# Designing a minibinder against an ACT domain

This site posed a mixed chemical problem: a binder had to cover hydrophobic side chains around a helix while meeting the backbone hydrogen-bonding groups and charged side chains of a neighbouring strand. The target was an ACT domain-containing protein from Geodermatophilaceae, and the minibinder had 84 residues. All structures and binding effects here were computed, not measured.

Target sequence: MFPRHGHIPNAARLHITVTDVDGVQRVLTLLAGRRHAFTRFEAEEAGAGRWALRLDLITDPERLALLATRLHRLPSVLDVDTHWGAALSATA

Starting binder: MSEEERRIEQLERIAEILLRAARAYRRPGDPPQYAVVLISRRRITLQIVTKSEYEEIRRRVRRALAEGEEDDSLRLYAMLLARR

Co-folded model of the target and the binder:
């Protein structure tokens, strides 16, 4: 645990590709069930029936890594890519 | 039930999940806000916005539908995120 978090947000962005709209629902159900605080969500159809999801989270590196692992285990998830904001992994 | 009707029901469930997640995100001291979900055949979005932003989104959606810039499947769902 980093010693202090002031009001500097730990902003992360996930890009998730799923096989179909059922995959969108599965991802959202997982997020809601684990109380991940997201500030923005967008899903868009990306051809061949696939959907591209983009979501912004306020989280920490350990929680994000665990979430990504859980998402990779879902049967409809093809890809999970994580990005930190401009203040990457801001330990402050 | 038709495939279109099944799709609409699934999109409505997705909207419900998104709004429920937005409600769980609330923290003590957050100002009153609206969770706004927009759903169409190709796109699903959630935004957390002020009342004035919500009203602007409503106007833009209404205008886009009237002008044919969005298809008839576009739906707007909103929930006031207020402490009680």
């Amino acid at each position: 645990m980093f010693p202090r978090h002031g009001h500097i947000p730990n902003a992360a962005r996930l890009h998730i590709t799923v096989t179909d709209v059922d995959g969108v629902q599965r991802v959202l159900t997982l997020l809601a069930g684990r109380r991940h605080a997201f500030t923005r969500f967008e899903a868009e159809e990306a051809g061949a029936g696939r959907w591209a999801l983009r979501l912004d989270l306020i989280t920490d590196p350990e929680r994000l890594a665990l979430l990504a692992t859980r998402l990779h285990r879902l049967p409809s998830v093809l890809d999970v890519d994580t990005h930190w904001g401009a203040a990457l992994s801001a330990t402050a | 039930m038709s495939e279109e009707e099944r799709r609409i029901e699934q999109l409505e469930r997705i909207a419900e999940i998104l709004l429920r997640a937005a409600r769980a995100y609330r923290r003590p001291g957050d100002p009153p806000q609206y969770a706004v979900v927009l759903i169409s055949r190709r796109r699903i979005t959630l935004q957390i916005v002020t009342k004035s932003e919500y009203e602007e989104i409503r106007r833009r959606v209404r205008r886009a539908l009237a002008e044919g810039e969005e298809d008839d499947s576009l739906r707007l769902y909103a929930m006031l995120l207020a402490r009680r």

Below, labels such as F38 always mean target residues, and "position" always refers to the binder. Initially, the binder's first helix lay against V21, V24, Q25, L28, F38 and F41, while its second strand paired with the target's strand.

## The helix contact and the strand edge

Trial 1 changed I to L at position 14, where the first helix rested on V24 and Q25. This was predicted to strengthen binding, giving a new best design so far. Leucine kept those neighbours and reached L28, perhaps because it branches farther from the backbone. Position 48 also gained a backbone hydrogen bond with T39.

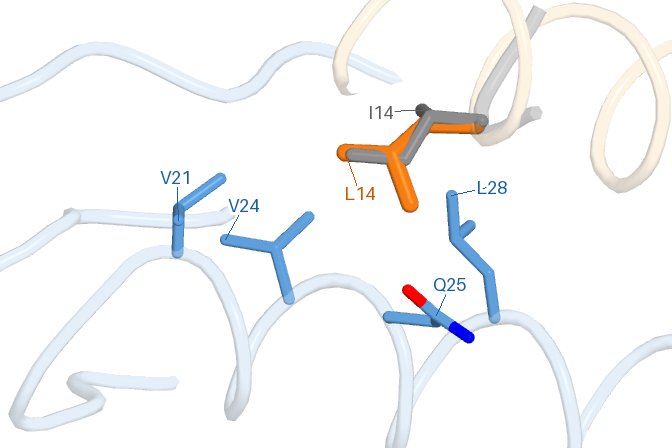
I to L at position 14 beside V21, V24, Q25 and L28, with the old side chain gray, the new one orange and target residues blue. In every panel, a dashed line is a polar contact in that particular model; only those that persist from model to model count as bonds in the text.

Trial 2 swapped R for D at position 41, a loop residue that grazed W51. Predicted binding stayed about the same, so the mutation was not kept. Aspartate made no lasting contact, suggesting that this charge mattered little.

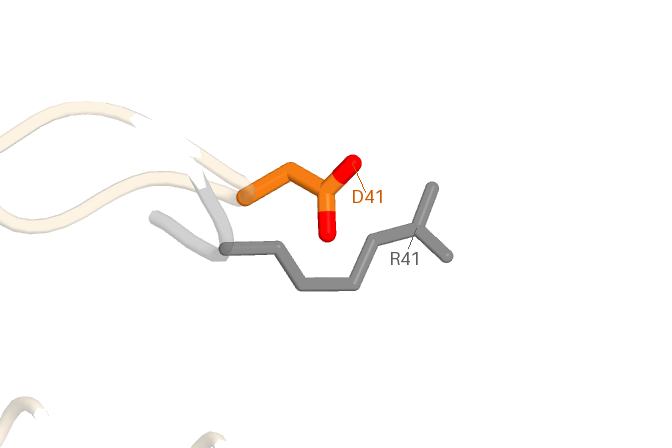
R to D at position 41, with no target residue near enough to draw.

Trial 3 combined L to I at position 14, I to L at 17, I to A at 57 and M to L at 79. The first touched V24, Q25 and L28, the second L28, and the others lay off the interface. The set was predicted to weaken binding and was dropped. Position 14 traded L28 for V21, and 17 added Q25. Undoing trial 1 plausibly contributed, although the distant mutations could have affected the fold.

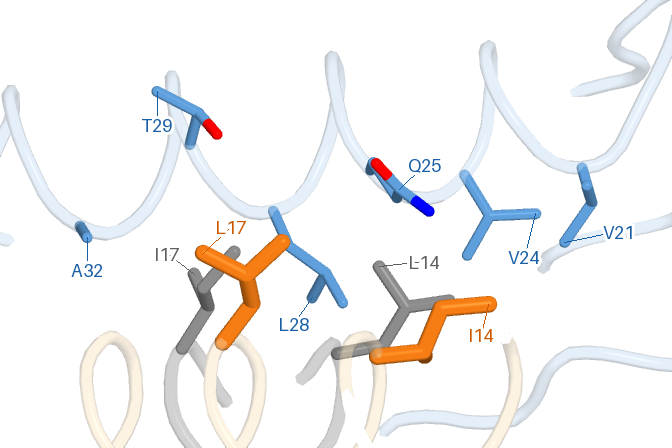
L to I at position 14 and I to L at 17, near V24, Q25 and L28.

Trial 4 tested Q to A at position 47, a strand residue that skimmed T39 and R40. Predicted binding hardly moved, and glutamine stayed. Alanine's contact was equally faint, so there was probably little to lose.

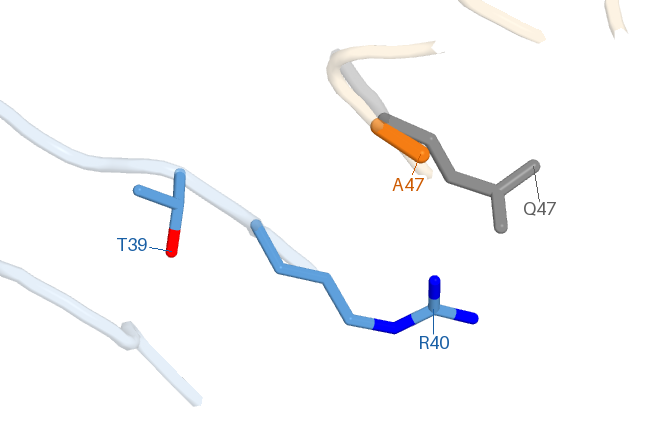
Q to A at position 47 beside T39 and R40.

## Around F38 and along the paired strands

Trial 5 made four mutations: I to E at position 17, Y to M at 25, L to M at 46 and K to E at 51. Position 17 had touched L28, 25 had touched A37, and 46 had met F38 while pairing with F41's backbone; 51 had no steady partner. Together they were predicted to strengthen binding, and all four entered the best design so far.

Glutamate 17 hydrogen-bonded to Q25, methionine 25 covered A37 and F38, and methionine 46 preserved the earlier contacts. Position 7 gained W51 and 47 bonded to R40, though 14 lost L28. A polar partner for Q25 and flexible hydrophobic cover for F38 may have helped, but no mutation could be credited alone.

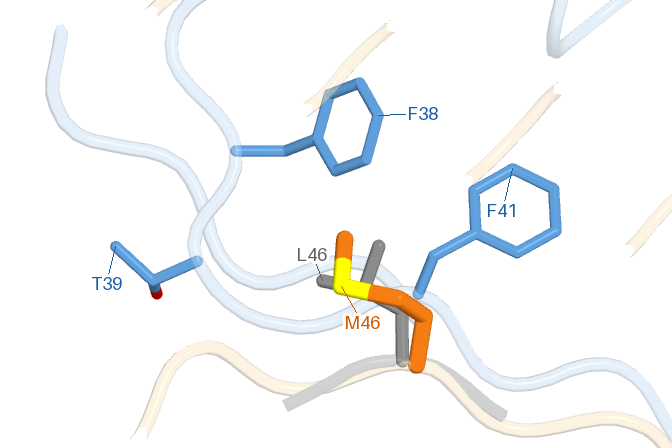
L to M at position 46 beside F38, T39 and F41.

Trial 6 changed A to S at position 21, R to W at 42, R to S at 43 and I to M at 44. Position 21 had touched F38, 42 and 44 had paired with the backbones of E45 and A43, and 43 had formed a salt bridge with E42. Predicted binding weakened sharply, and the set was discarded. The backbone bonds survived, but serine 21 left F38 and the salt bridge vanished. Removing two arginines beside an acidic strand was a plausible cause.

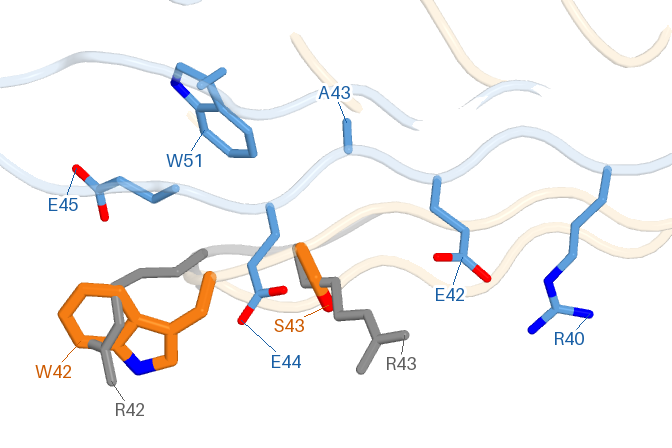
R to W at position 42 and R to S at 43, near E42, E44 and E45.

Trial 7 replaced R with Q at position 7, which had a salt bridge to E45 and leaned on W51. With no clear change in predicted binding, arginine was retained. Glutamine only brushed W51, so the salt bridge appeared dispensable, perhaps because water competes well for surface charges.

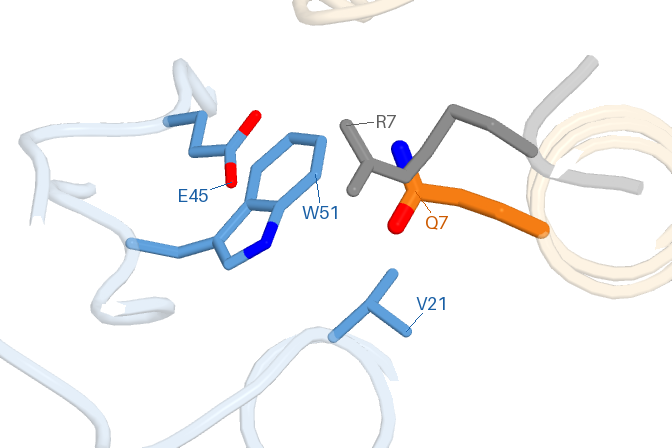
R to Q at position 7 near V21, E45 and W51.

Trial 8 changed E to D at position 17, A to I at 21, A to R at 24 and M to H at 25. The old residues had, respectively, bonded to Q25, touched F38, grazed R35, and covered A37 and F38. Binding was predicted to be similar, and none was adopted. Aspartate kept the Q25 bond, isoleucine added A32, and histidine lost F38, so gains and losses may have cancelled.

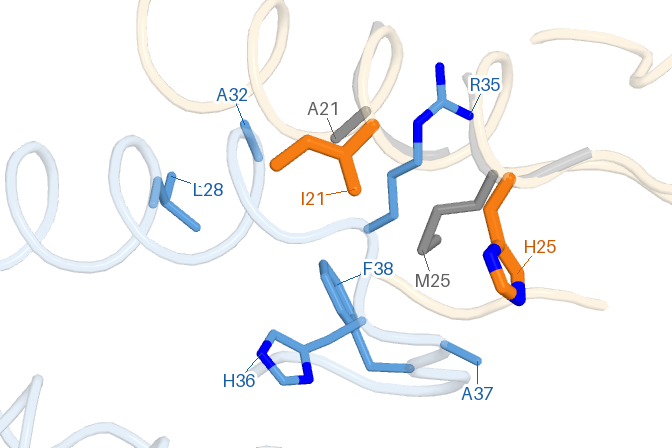
M to H at position 25 and A to I at 21, near A32, A37 and F38.

Trial 9 introduced M to R at position 25, R to V at 42, R to Y at 43 and M to W at 46. These sites had supplied the A37 and F38 cover, the pairing with E45 and F41, and the E42 salt bridge. The combination was predicted to weaken binding greatly and was rejected. Tryptophan spread from F38 to F41, but arginine 25 made only glancing contact and the salt bridge was lost. As in trial 6, the missing arginines were suspects.

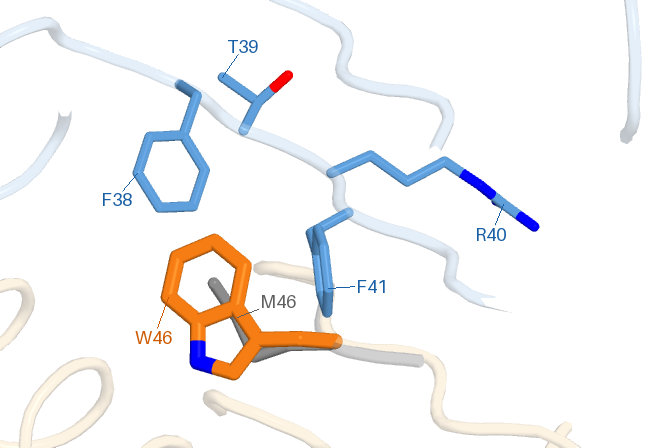
M to W at position 46 beside F38, T39, R40 and F41.

Trial 10 revisited Q to A at position 47, where glutamine now hydrogen-bonded to R40. Predicted binding was essentially unchanged, and glutamine remained. Alanine could not make that bond, implying that it was worth little.

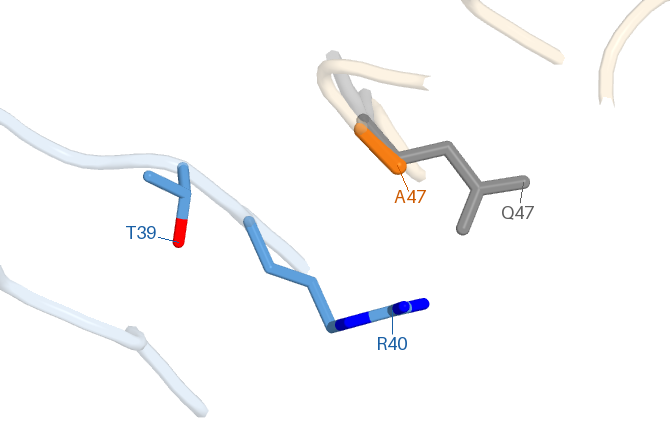
Q to A at position 47 next to T39 and R40.

## The loop before the target's strand

Trial 11 changed A to N at position 21, which sat against F38. The prediction for binding stayed level, and the mutation was set aside. Asparagine only skimmed A32 and F38, and position 25 slipped from F38 toward R35, suggesting some tolerance here.

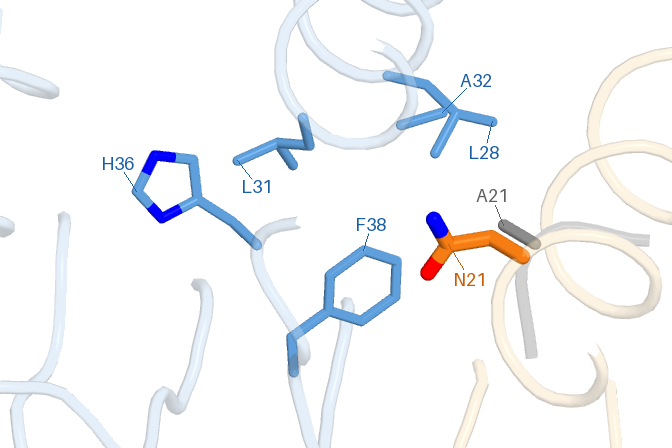
A to N at position 21 near A32, H36 and F38.

Trial 12 combined R to N at position 7, M to A at 25, Q to M at 47 and I to R at 48. Their partners had been E45 and W51, A37 and F38, R40, and T39, respectively. Weaker binding was predicted, so the set was dropped. Positions 7 and 25 lost their contacts, methionine 47 lay against R40, and arginine 48 kept the T39 pairing. Uncovering A37 and F38 may have hurt, as might adding positive charge near R40.

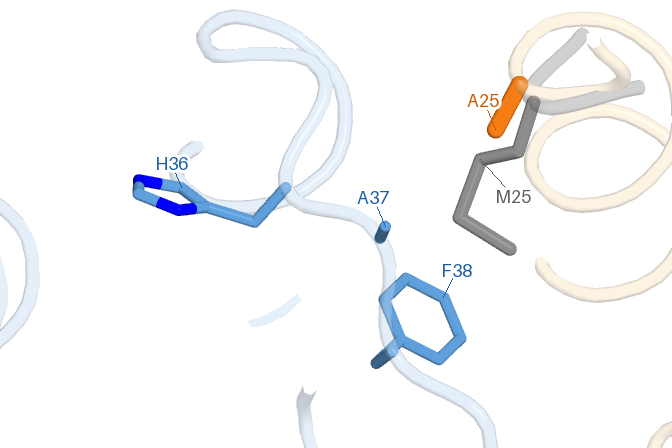
M to A at position 25 near H36, A37 and F38.

Trial 13 changed L to F at position 11, which touched W51, and M to W at 25, over A37 and F38. It also made R to N at 42 and R to Y at 43, opposite E45 and E42. Predicted binding fell steeply, and nothing was carried forward. Phenylalanine added V21 and tryptophan added A32, R35 and H36, but the E42 salt bridge disappeared again. The extra contact apparently could not offset losing the arginines, although the bulky rings might themselves have fitted poorly.

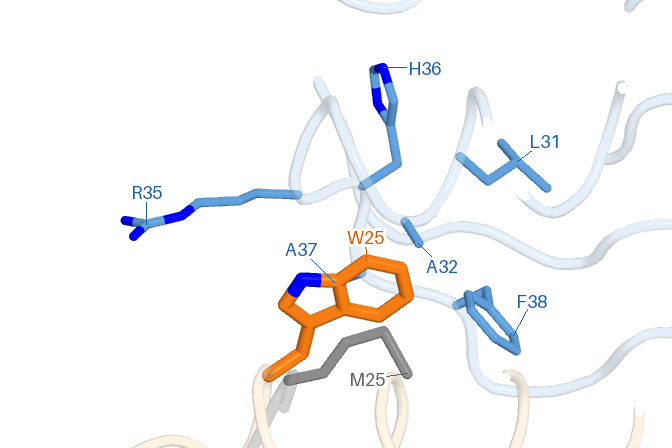
M to W at position 25 among A32, R35, H36, A37 and F38.

## The face of the binder's first helix

Trial 14 exchanged E for H at position 17, the hydrogen-bond partner of Q25. Binding was predicted to hold steady, and glutamate stayed. Histidine kept the bond and touched L28 and T29, so negative charge seemed unnecessary.

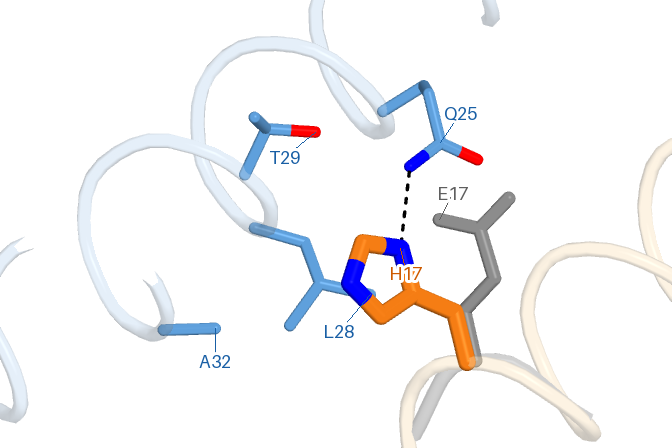
E to H at position 17 near Q25, L28, T29 and A32.

Trial 15 made R to L at position 7, L to W at 18, A to L at 24 and M to K at 25. Position 18 had nestled among L28, F38 and F41, while 7 met E45 and W51, 24 grazed R35, and 25 covered A37 and F38. These mutations were predicted to weaken binding and were not kept. The binder shifted: tryptophan left L28 and reached R40 and L55, positions 24 and 25 lost contact, and 17 lost its Q25 bond. The large ring may have displaced the helix.

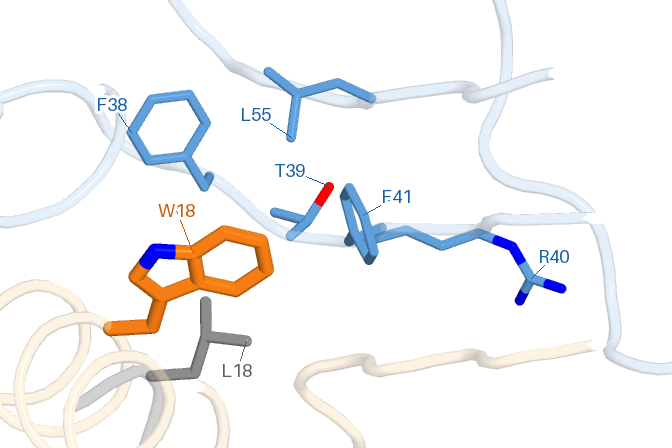
L to W at position 18 near F38, R40, F41 and L55, with the old binder overlaid on the new pose.

Trial 16 changed R to H at position 7, Q to I at 10, L to I at 14 and T to K at 45. The originals had met E45 and W51, V21 faintly, V24 and Q25, and E42, respectively. Predicted binding weakened, and the set was abandoned. Isoleucine 10 settled against V21 and 14 kept its neighbours, but histidine lost the salt bridge and lysine sat near R40. Charge repulsion was a possible cause, as was restoring isoleucine at 14.

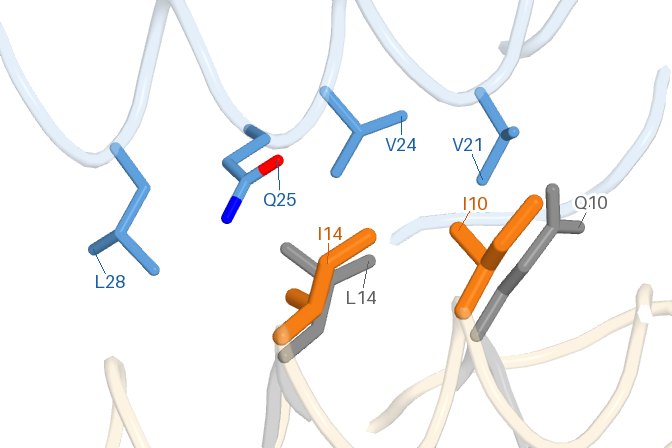
L to I at position 14 and Q to I at 10, near V21, V24, Q25 and L28.

Trial 17 combined Q to I at position 10, L to Q at 14, L to I at 18 and M to L at 25. Position 10 had brushed V21, 14 had touched V24 and Q25, 18 had met L28, F38 and F41, and 25 had covered A37 and F38. A large loss of binding was predicted, and all four were discarded. Positions 10 and 25 gained contact, but glutamine 14 touched only V21 and isoleucine 18 lost F38. Disturbing both central leucines probably outweighed gains at the edges.

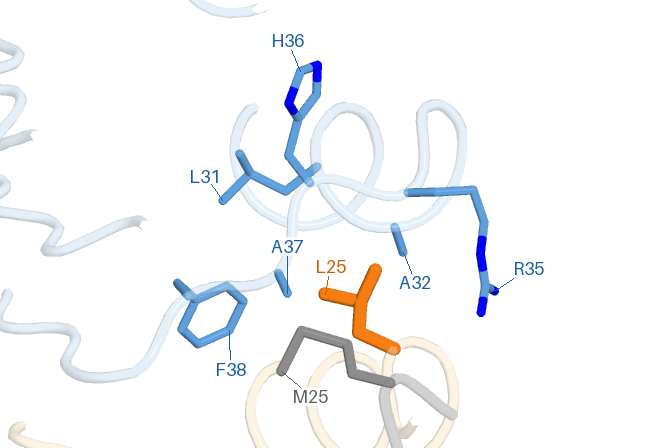
M to L at position 25 among A32, R35, H36, A37 and F38.

Trial 18 changed only L to M at position 18, amid L28, F38 and F41. It was predicted to weaken binding, so leucine stayed. Methionine lost F38, while position 7 left W51 and 17 lost its Q25 bond. Leucine's branched shape probably seated the helix better.

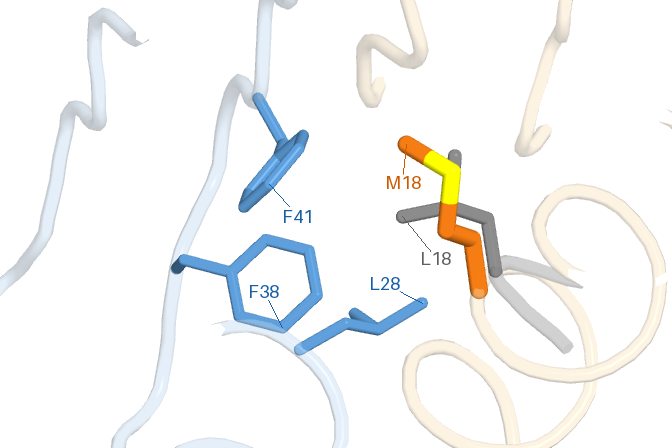
L to M at position 18 beside L28, F38 and F41.

## What this target wants from a binder

The overall best design came from trial 5, with leucine 14, glutamate 17, methionines 25 and 46, and glutamate 51. It had a confidently modelled interface and was predicted to bind more strongly than the start.

Final binder: MSEEERRIEQLERLAEELLRAARAMRRPGDPPQYAVVLISRRRITMQIVTESEYEEIRRRVRRALAEGEEDDSLRLYAMLLARR

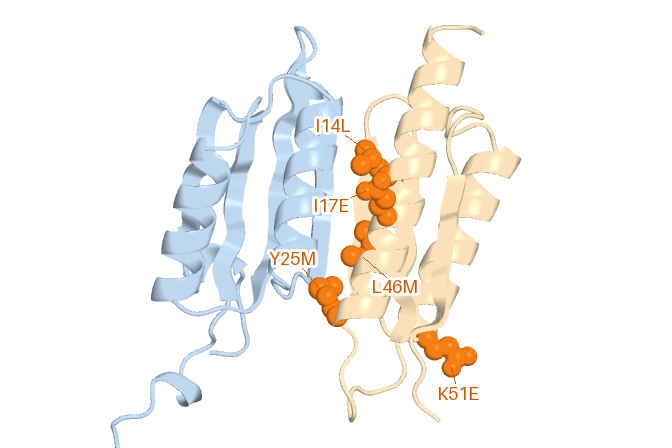
The final complex, with the target pale blue, the binder pale orange and side chains differing from the start as orange spheres.

The predictions favored leucine at position 14, against V24 and Q25, and at 18, among L28, F38 and F41; single mutations supported both. They also favored a design with a hydrogen-bond partner for Q25 at 17 and methionines near F38 at 25 and 46, although these arrived together. Backbone pairing at 42, 44, 46 and 48 held the strand in register. Arginines at 42 and 43 looked worth keeping, since every set that replaced them was predicted to bind far more weakly, though neither was tested alone.

Positions 7, 21, 41 and 47 tolerated the single mutations tried. The predictions argued against reshaping the central leucines and, less directly, against stripping hydrophobic cover from position 25 or placing positive charge near R40. Bulkier side chains often touched more of the target without improving predicted binding.